Reading the interface between a minibinder and a LytTR-type domain

The target is an HTH LytTR-type domain-containing protein from Clostridia: MRTRIEQVGEHDPEEIVIRCRQITPEIESMALKIGSTDKHPVLPSFFKGDMQYYLSLAEIVFFETDAERVFAHTVNDSFETRMRLYALEAVLPGNFVRVSRSAIVNIQQVYSIQKGITGVSLIAFRKTHKVIYCSRMYRSNLIRKMEARG

The starting design is a 93-residue minibinder: DADEAGMRRAFAFIARMQARRKSFKSFKAYVRAFRREARAEVAKHPNDFLRFALRNYLRFLRLELALRRGEVSDEDVEDAGGDDEDDEDDEDD

The site spans the target's strands and loops from Tyr111 to Tyr133, with Arg101 and Arg136 nearby. The binder meets it with three helices and an acidic tail. Mutations are always in the binder, and every residue numbered 100 or above belongs to the target.

All structures and outcomes here come from calculation, with no affinity measured. Each round is compared with the parent, the best design so far, and its mutations are carried forward only if it improves on that parent.

Round 1. What happens on changing Glu64 to Trp in helix 3?

Prediction: The calculation strongly disfavors it. Glu64 hydrogen-bonds to Thr118 and the backbone of the Ile117–Thr118 loop, and the variant cannot be placed reliably. A bulky indole probably cannot replace a carboxylate that accepts hydrogen bonds there.

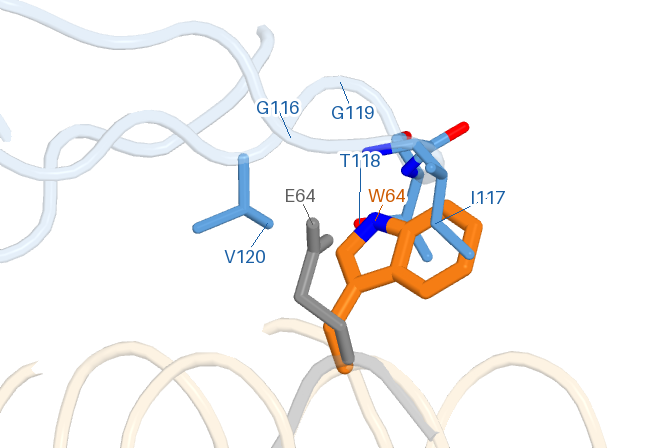
Glu64 to Trp is laid onto the parent's pose beside target residues Gly116 through Val120, with the old side chain gray, the new one orange and the target blue. The close-ups each come from a single predicted structure, whose polar contacts are dashed; the text goes by what most predictions agree on, which may be fewer bonds.

Round 2. How does Gln18 to Asp fare in helix 1?

Prediction: It is predicted to diminish binding. Gln18 hydrogen-bonds to Gln114, which the shorter aspartate may not reach, although the variant's pose is uncertain.

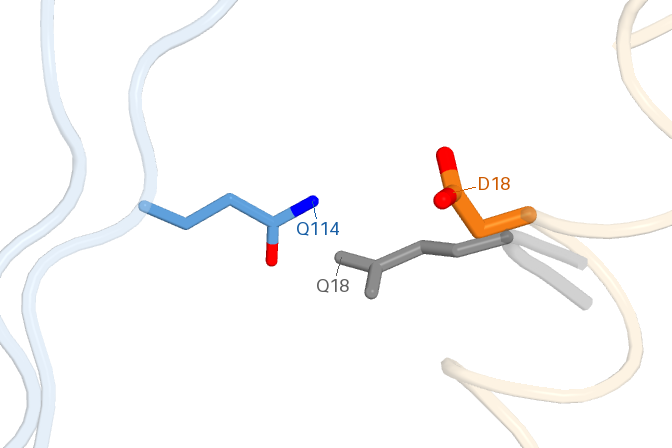
Gln18 to Asp is shown with target Gln114.

Round 3. What does Val77 to Ala do in the tail?

Prediction: The variant is inferior by the score. Val77 rests against Tyr133, and alanine offers that ring less nonpolar surface. With no dependable pose, this explanation is tentative.

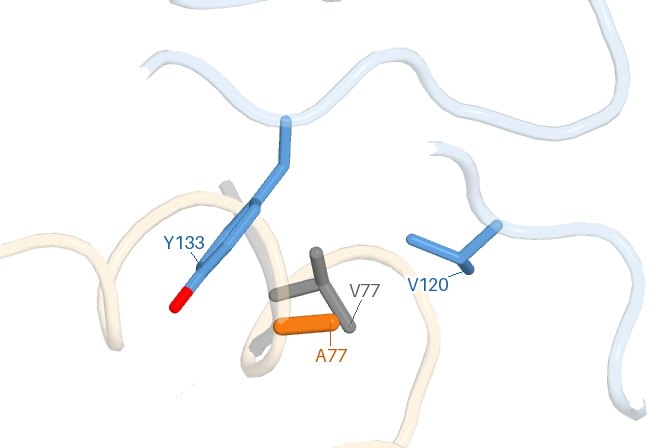
Val77 to Ala is shown with target Val120 and Tyr133.

Round 4. What about Phe11 to Met with Gln18 to Glu, both in helix 1?

Prediction: The pair is disfavored by the calculation. It removes the ring lying against Tyr111 and Ala124 and replaces Gln114's neutral partner with an acid. Either could matter, and the new contacts are unresolved.

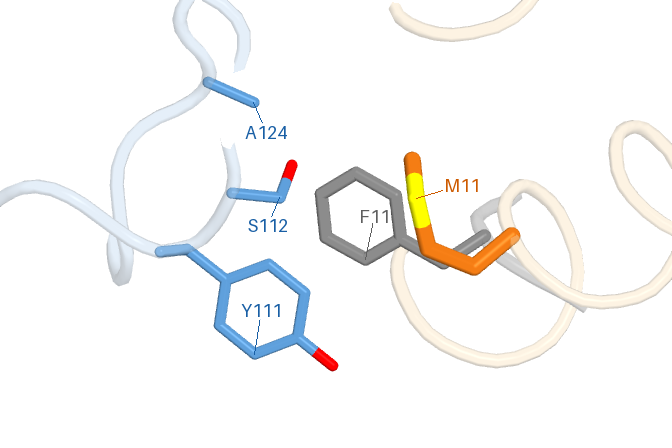
Phe11 to Met is shown with target Tyr111, Ser112 and Ala124.

Round 5. How does helix 3 respond to Leu63 to Phe with Leu67 to Ala?

Prediction: Binding is predicted to diminish sharply. In the parent, Leu63 meets Tyr133 and Leu67 covers Thr118 and Val120. The variant has no trustworthy placement, but crowding at 63 or a gap at 67 is plausible.

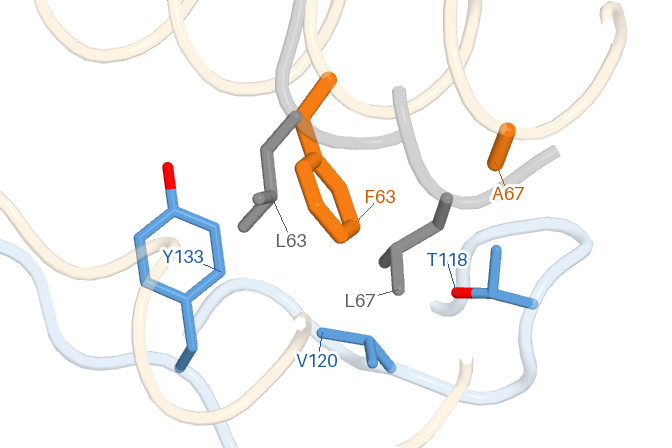
Leu63 to Phe and Leu67 to Ala are shown with target Thr118, Val120 and Tyr133.

Round 6. What follows from Met7 to Arg in helix 1 with Tyr57 to Gln in helix 3?

Prediction: The calculation favors the pair, and this variant becomes the parent. Arg7 replaces methionine's packing against Arg126 with a hydrogen bond to its backbone. Gln57 gives up the ring's contacts with Gln114 and Leu122 but still hydrogen-bonds to Gln114, which binder Phe60 now also touches. Neither mutation can be credited alone.

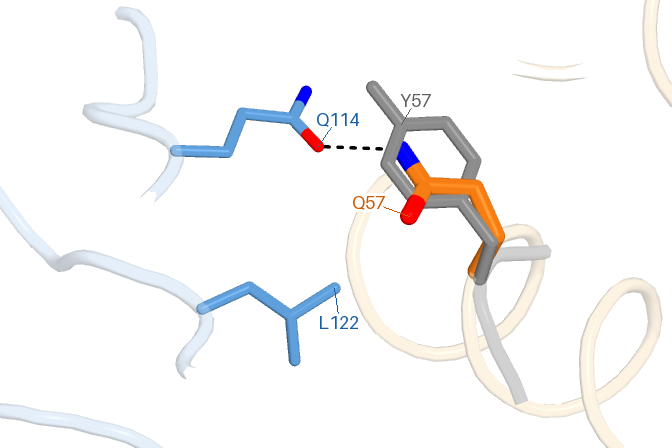
Tyr57 to Gln is shown with target Gln114 and Leu122.

Round 7. How do Phe11 to Tyr and Glu64 to Asp fare together?

Prediction: They are about level by the score, so the parent stays. Tyr11 retains the ring contacts and adds a hydrogen bond to the Phe125 backbone. Asp64 still bonds to the Ile117–Thr118 loop, suggesting that either acid can serve there.

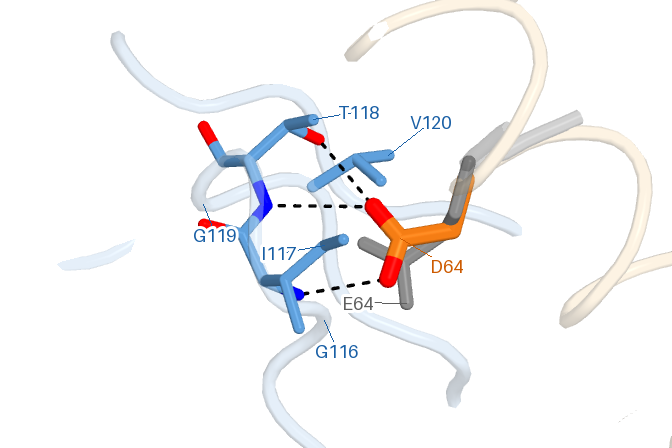
Glu64 to Asp is shown with target residues Gly116 through Val120.

Round 8. What is the effect of Ser73 to Glu in the tail?

Prediction: The calculation is essentially indifferent, and the mutation is dropped. Neither residue holds a lasting contact with the target, though binder Asp74 gains packing against Arg136.

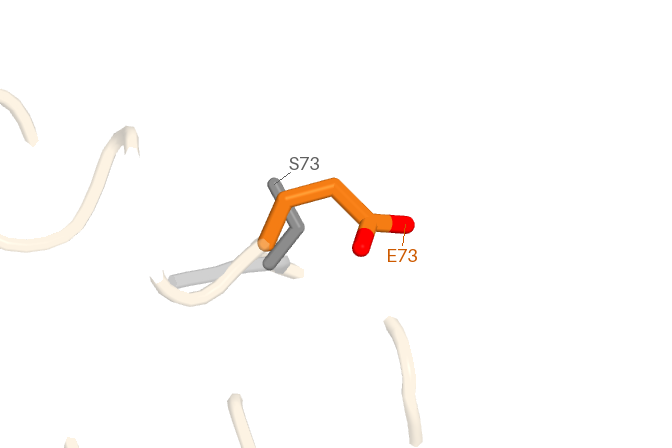
Ser73 to Glu is shown with no target residue close enough to draw.

Round 9. What comes of Phe27 to Leu in helix 2 with Arg68 to Glu in helix 3?

Prediction: Together they are predicted to diminish binding. Both original residues lie against Ile117. Leu27 still does, but Glu68 only grazes the loop, while binder Glu64 loses its packing against Ile117 and Phe11 loses Ala124. Thinner coverage of Ile117 may be responsible.

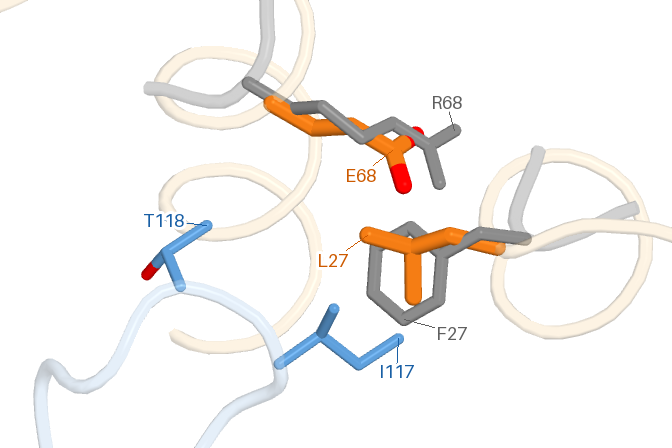
Arg68 to Glu and Phe27 to Leu are shown with target Ile117 and Thr118.

Round 10. How does Gln57 to Ala with Leu67 to Ile compare?

Prediction: It is inferior by the score. Ala57 forfeits the hydrogen bond to Gln114, and Ile67, branched closer to the backbone, keeps Thr118 but loses Val120. A new salt bridge from binder Asp76 to Arg101 apparently does not compensate.

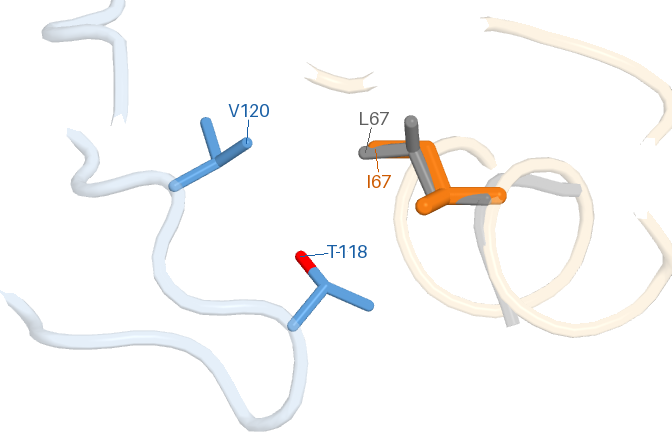
Leu67 to Ile is shown with target Thr118 and Val120.

Round 11. What do Phe52 to Ser and Ala53 to Ser do in helix 3?

Prediction: Computed binding hardly changes, and the parent stays. Ser52 touches His129 as the ring did, and position 53 remains marginal. An aromatic side chain seems unnecessary at 52.

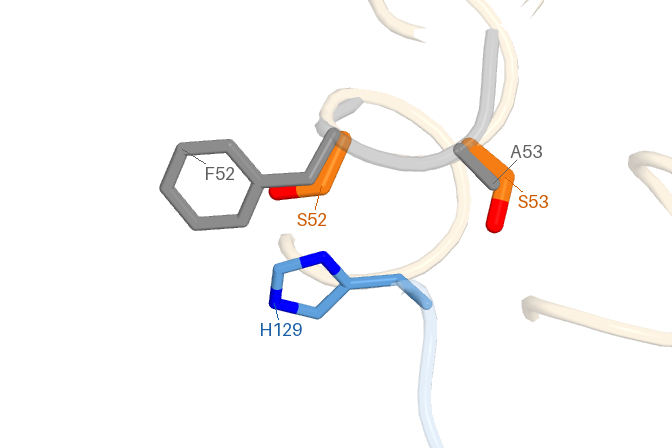
Phe52 to Ser and Ala53 to Ser are shown with target His129.

Round 12. What happens with Gln57 to Lys?

Prediction: It is heavily disfavored by the calculation. Lysine still hydrogen-bonds to Gln114, although binder Phe60 loses contact with that residue. The contacts hardly explain so large a drop; a positive charge may be poorly accommodated here.

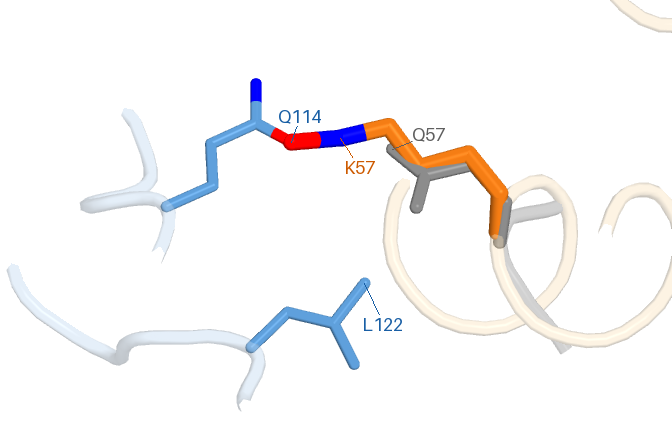
Gln57 to Lys is shown with target Gln114 and Leu122.

Round 13. What results from Gln18 to Leu with Phe52 to Asn?

Prediction: The pair is predicted to boost binding and is carried forward. Leu18 trades the hydrogen bond to Gln114 for packing against it, and Asn52 stays against His129, while binder Phe11 loses Ala124. Position 18 apparently needs no hydrogen bond, though the gain could come from either mutation.

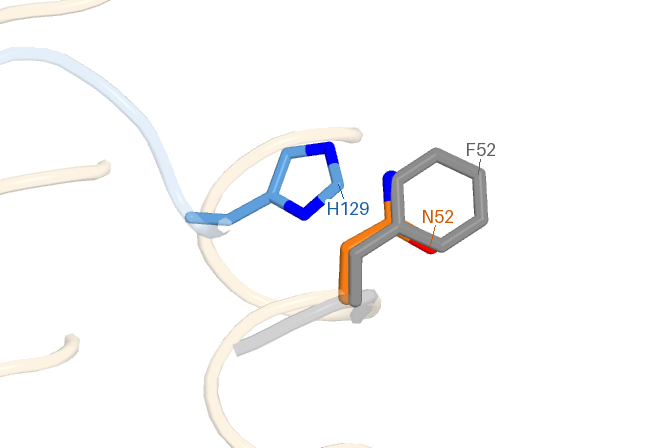
Phe52 to Asn is shown with target His129.

Round 14. How does Ala80 to Asp fare in the tail?

Prediction: It roughly ties with the parent by the score and is not kept. Ala80's contact with Tyr133 disappears, as does binder Val77's with Val120, suggesting that both are dispensable in this parent.

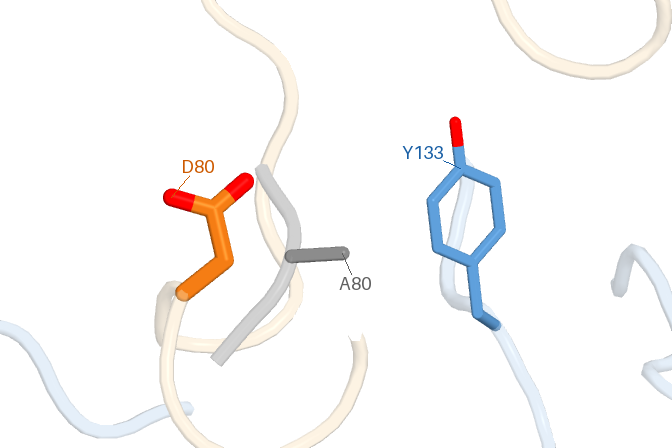
Ala80 to Asp is shown with target Tyr133.

Round 15. What about Arg59 to Val in helix 3 with Val77 to Phe?

Prediction: The calculation finds little difference, so the parent stands. Position 59 only skims Tyr133 either way. Phe77 extends valine's Val120 contact to Tyr133 and Ser135, but the pose shifts and binder Ala80 leaves Tyr133, so gains and losses may cancel.

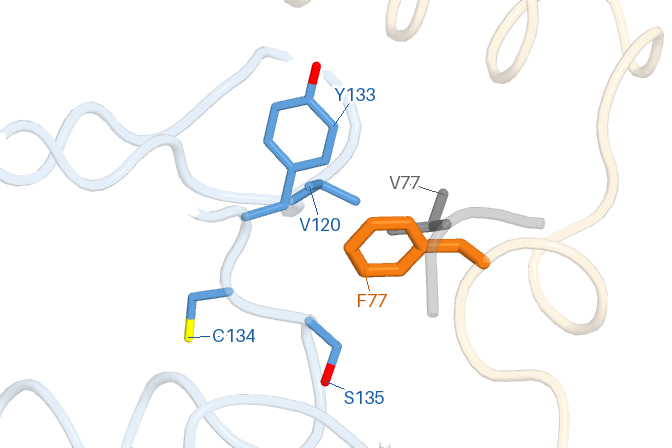
Val77 to Phe is shown with target Val120, Tyr133, Cys134 and Ser135.

Round 16. What does Glu78 to Gly do in the tail?

Prediction: The variant is superior by the score and becomes the parent. Glu78 touches Ser100 and hydrogen-bonds to Arg101, Ser102 and Ser135, whereas glycine scarcely reaches the target. Elsewhere, binder Phe11 regains Ala124, Arg21 meets Ile117 and Leu67 meets Val120. A more flexible tail may let the helices settle more closely.

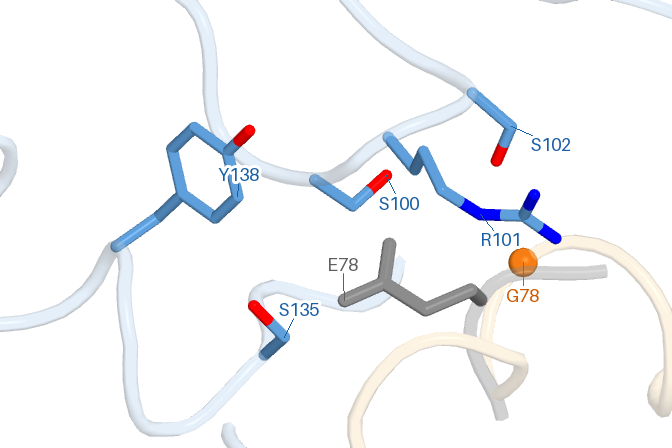
Glu78 to Gly is shown with target Ser100, Arg101, Ser102, Ser135 and Tyr138.

Round 17. What follows from Leu18 to Ser with Leu67 to Gln?

Prediction: These mutations are predicted to diminish binding greatly. Ser18 loses Gln114, and Gln67 gains a hydrogen bond to Thr118 but leaves Val120. Binder Arg21 loses Ile117, and the tail's contacts rearrange, breaking the Asp76–Arg101 salt bridge. Lost nonpolar packing is a likely cause, though its share at each position is unknown.

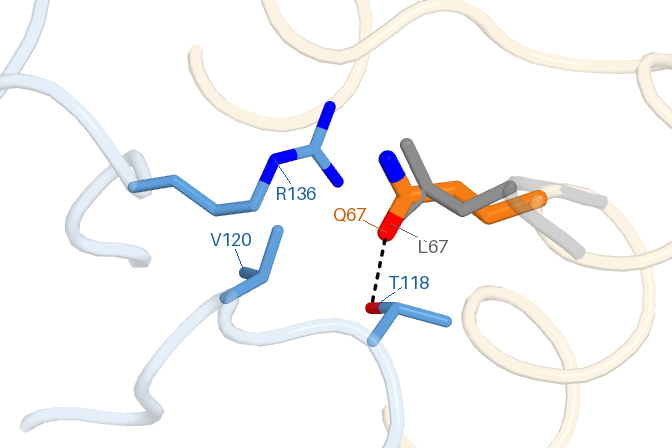
Leu67 to Gln is shown with target Thr118, Val120 and Arg136.

Round 18. How do Arg7 to Phe and Arg68 to Leu fare together?

Prediction: The calculation favors them, and both are kept. Arg7 has only a glancing contact in this parent, whereas Phe7 lies against Tyr111. Leu68 keeps Thr118 but gives up Ile117, as does the packing of binder Glu64. Binder Asn52 gains a hydrogen bond to His129, and Val77 trades Ser135 for Tyr133. Aromatic packing or less positive charge near a basic surface could explain the gain.

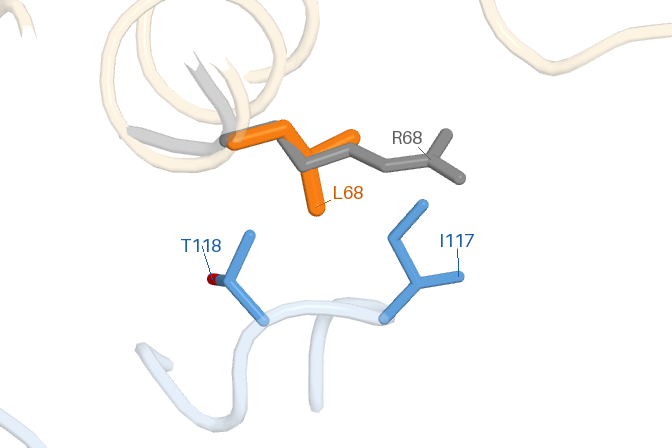
Arg68 to Leu is shown with target Ile117 and Thr118.

The round 18 variant is the best overall, far superior to the start by the score and with a confidently predicted interface. It carries Met7 to Phe, Gln18 to Leu, Phe52 to Asn, Tyr57 to Gln, Arg68 to Leu and Glu78 to Gly.

Its sequence is: DADEAGFRRAFAFIARMLARRKSFKSFKAYVRAFRREARAEVAKHPNDFLRNALRNQLRFLRLELALLRGEVSDEDVGDAGGDDEDDEDDEDD

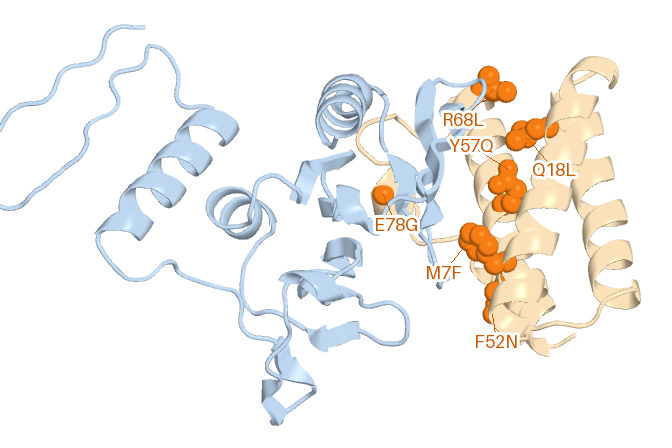
The whole final complex is shown with the target pale blue, the binder pale orange and the side chains that differ from the start as orange spheres.

The predictions favor a binder whose helix 3 carries the interface. It offers an acid at 64 to the Ile117–Thr118 loop, leucine at 67 to Thr118 and Val120, and a neutral hydrogen-bonding glutamine at 57 to Gln114, with Leu63 against Tyr133. Binder Phe60 spans the strands, while Phe49 and Asn56 engage the His129 loop, although these three are never varied. Position 52 tolerates small polar residues.

Around this core, the favored designs place aromatic rings at 7 and 11 against Tyr111, leucines at 18 and 68 against Gln114 and Thr118, and Phe27 against Ile117. In the tail they have glycine at 78, something larger than alanine at 77, and aspartates facing Arg101 and Arg136.

The predictions argue directly against Trp64, Lys57, Asp18 and Ala77 in the binder. On the weaker evidence of paired mutations, they also discourage a small or polar residue at 67, serine at 18 and an acid at 68.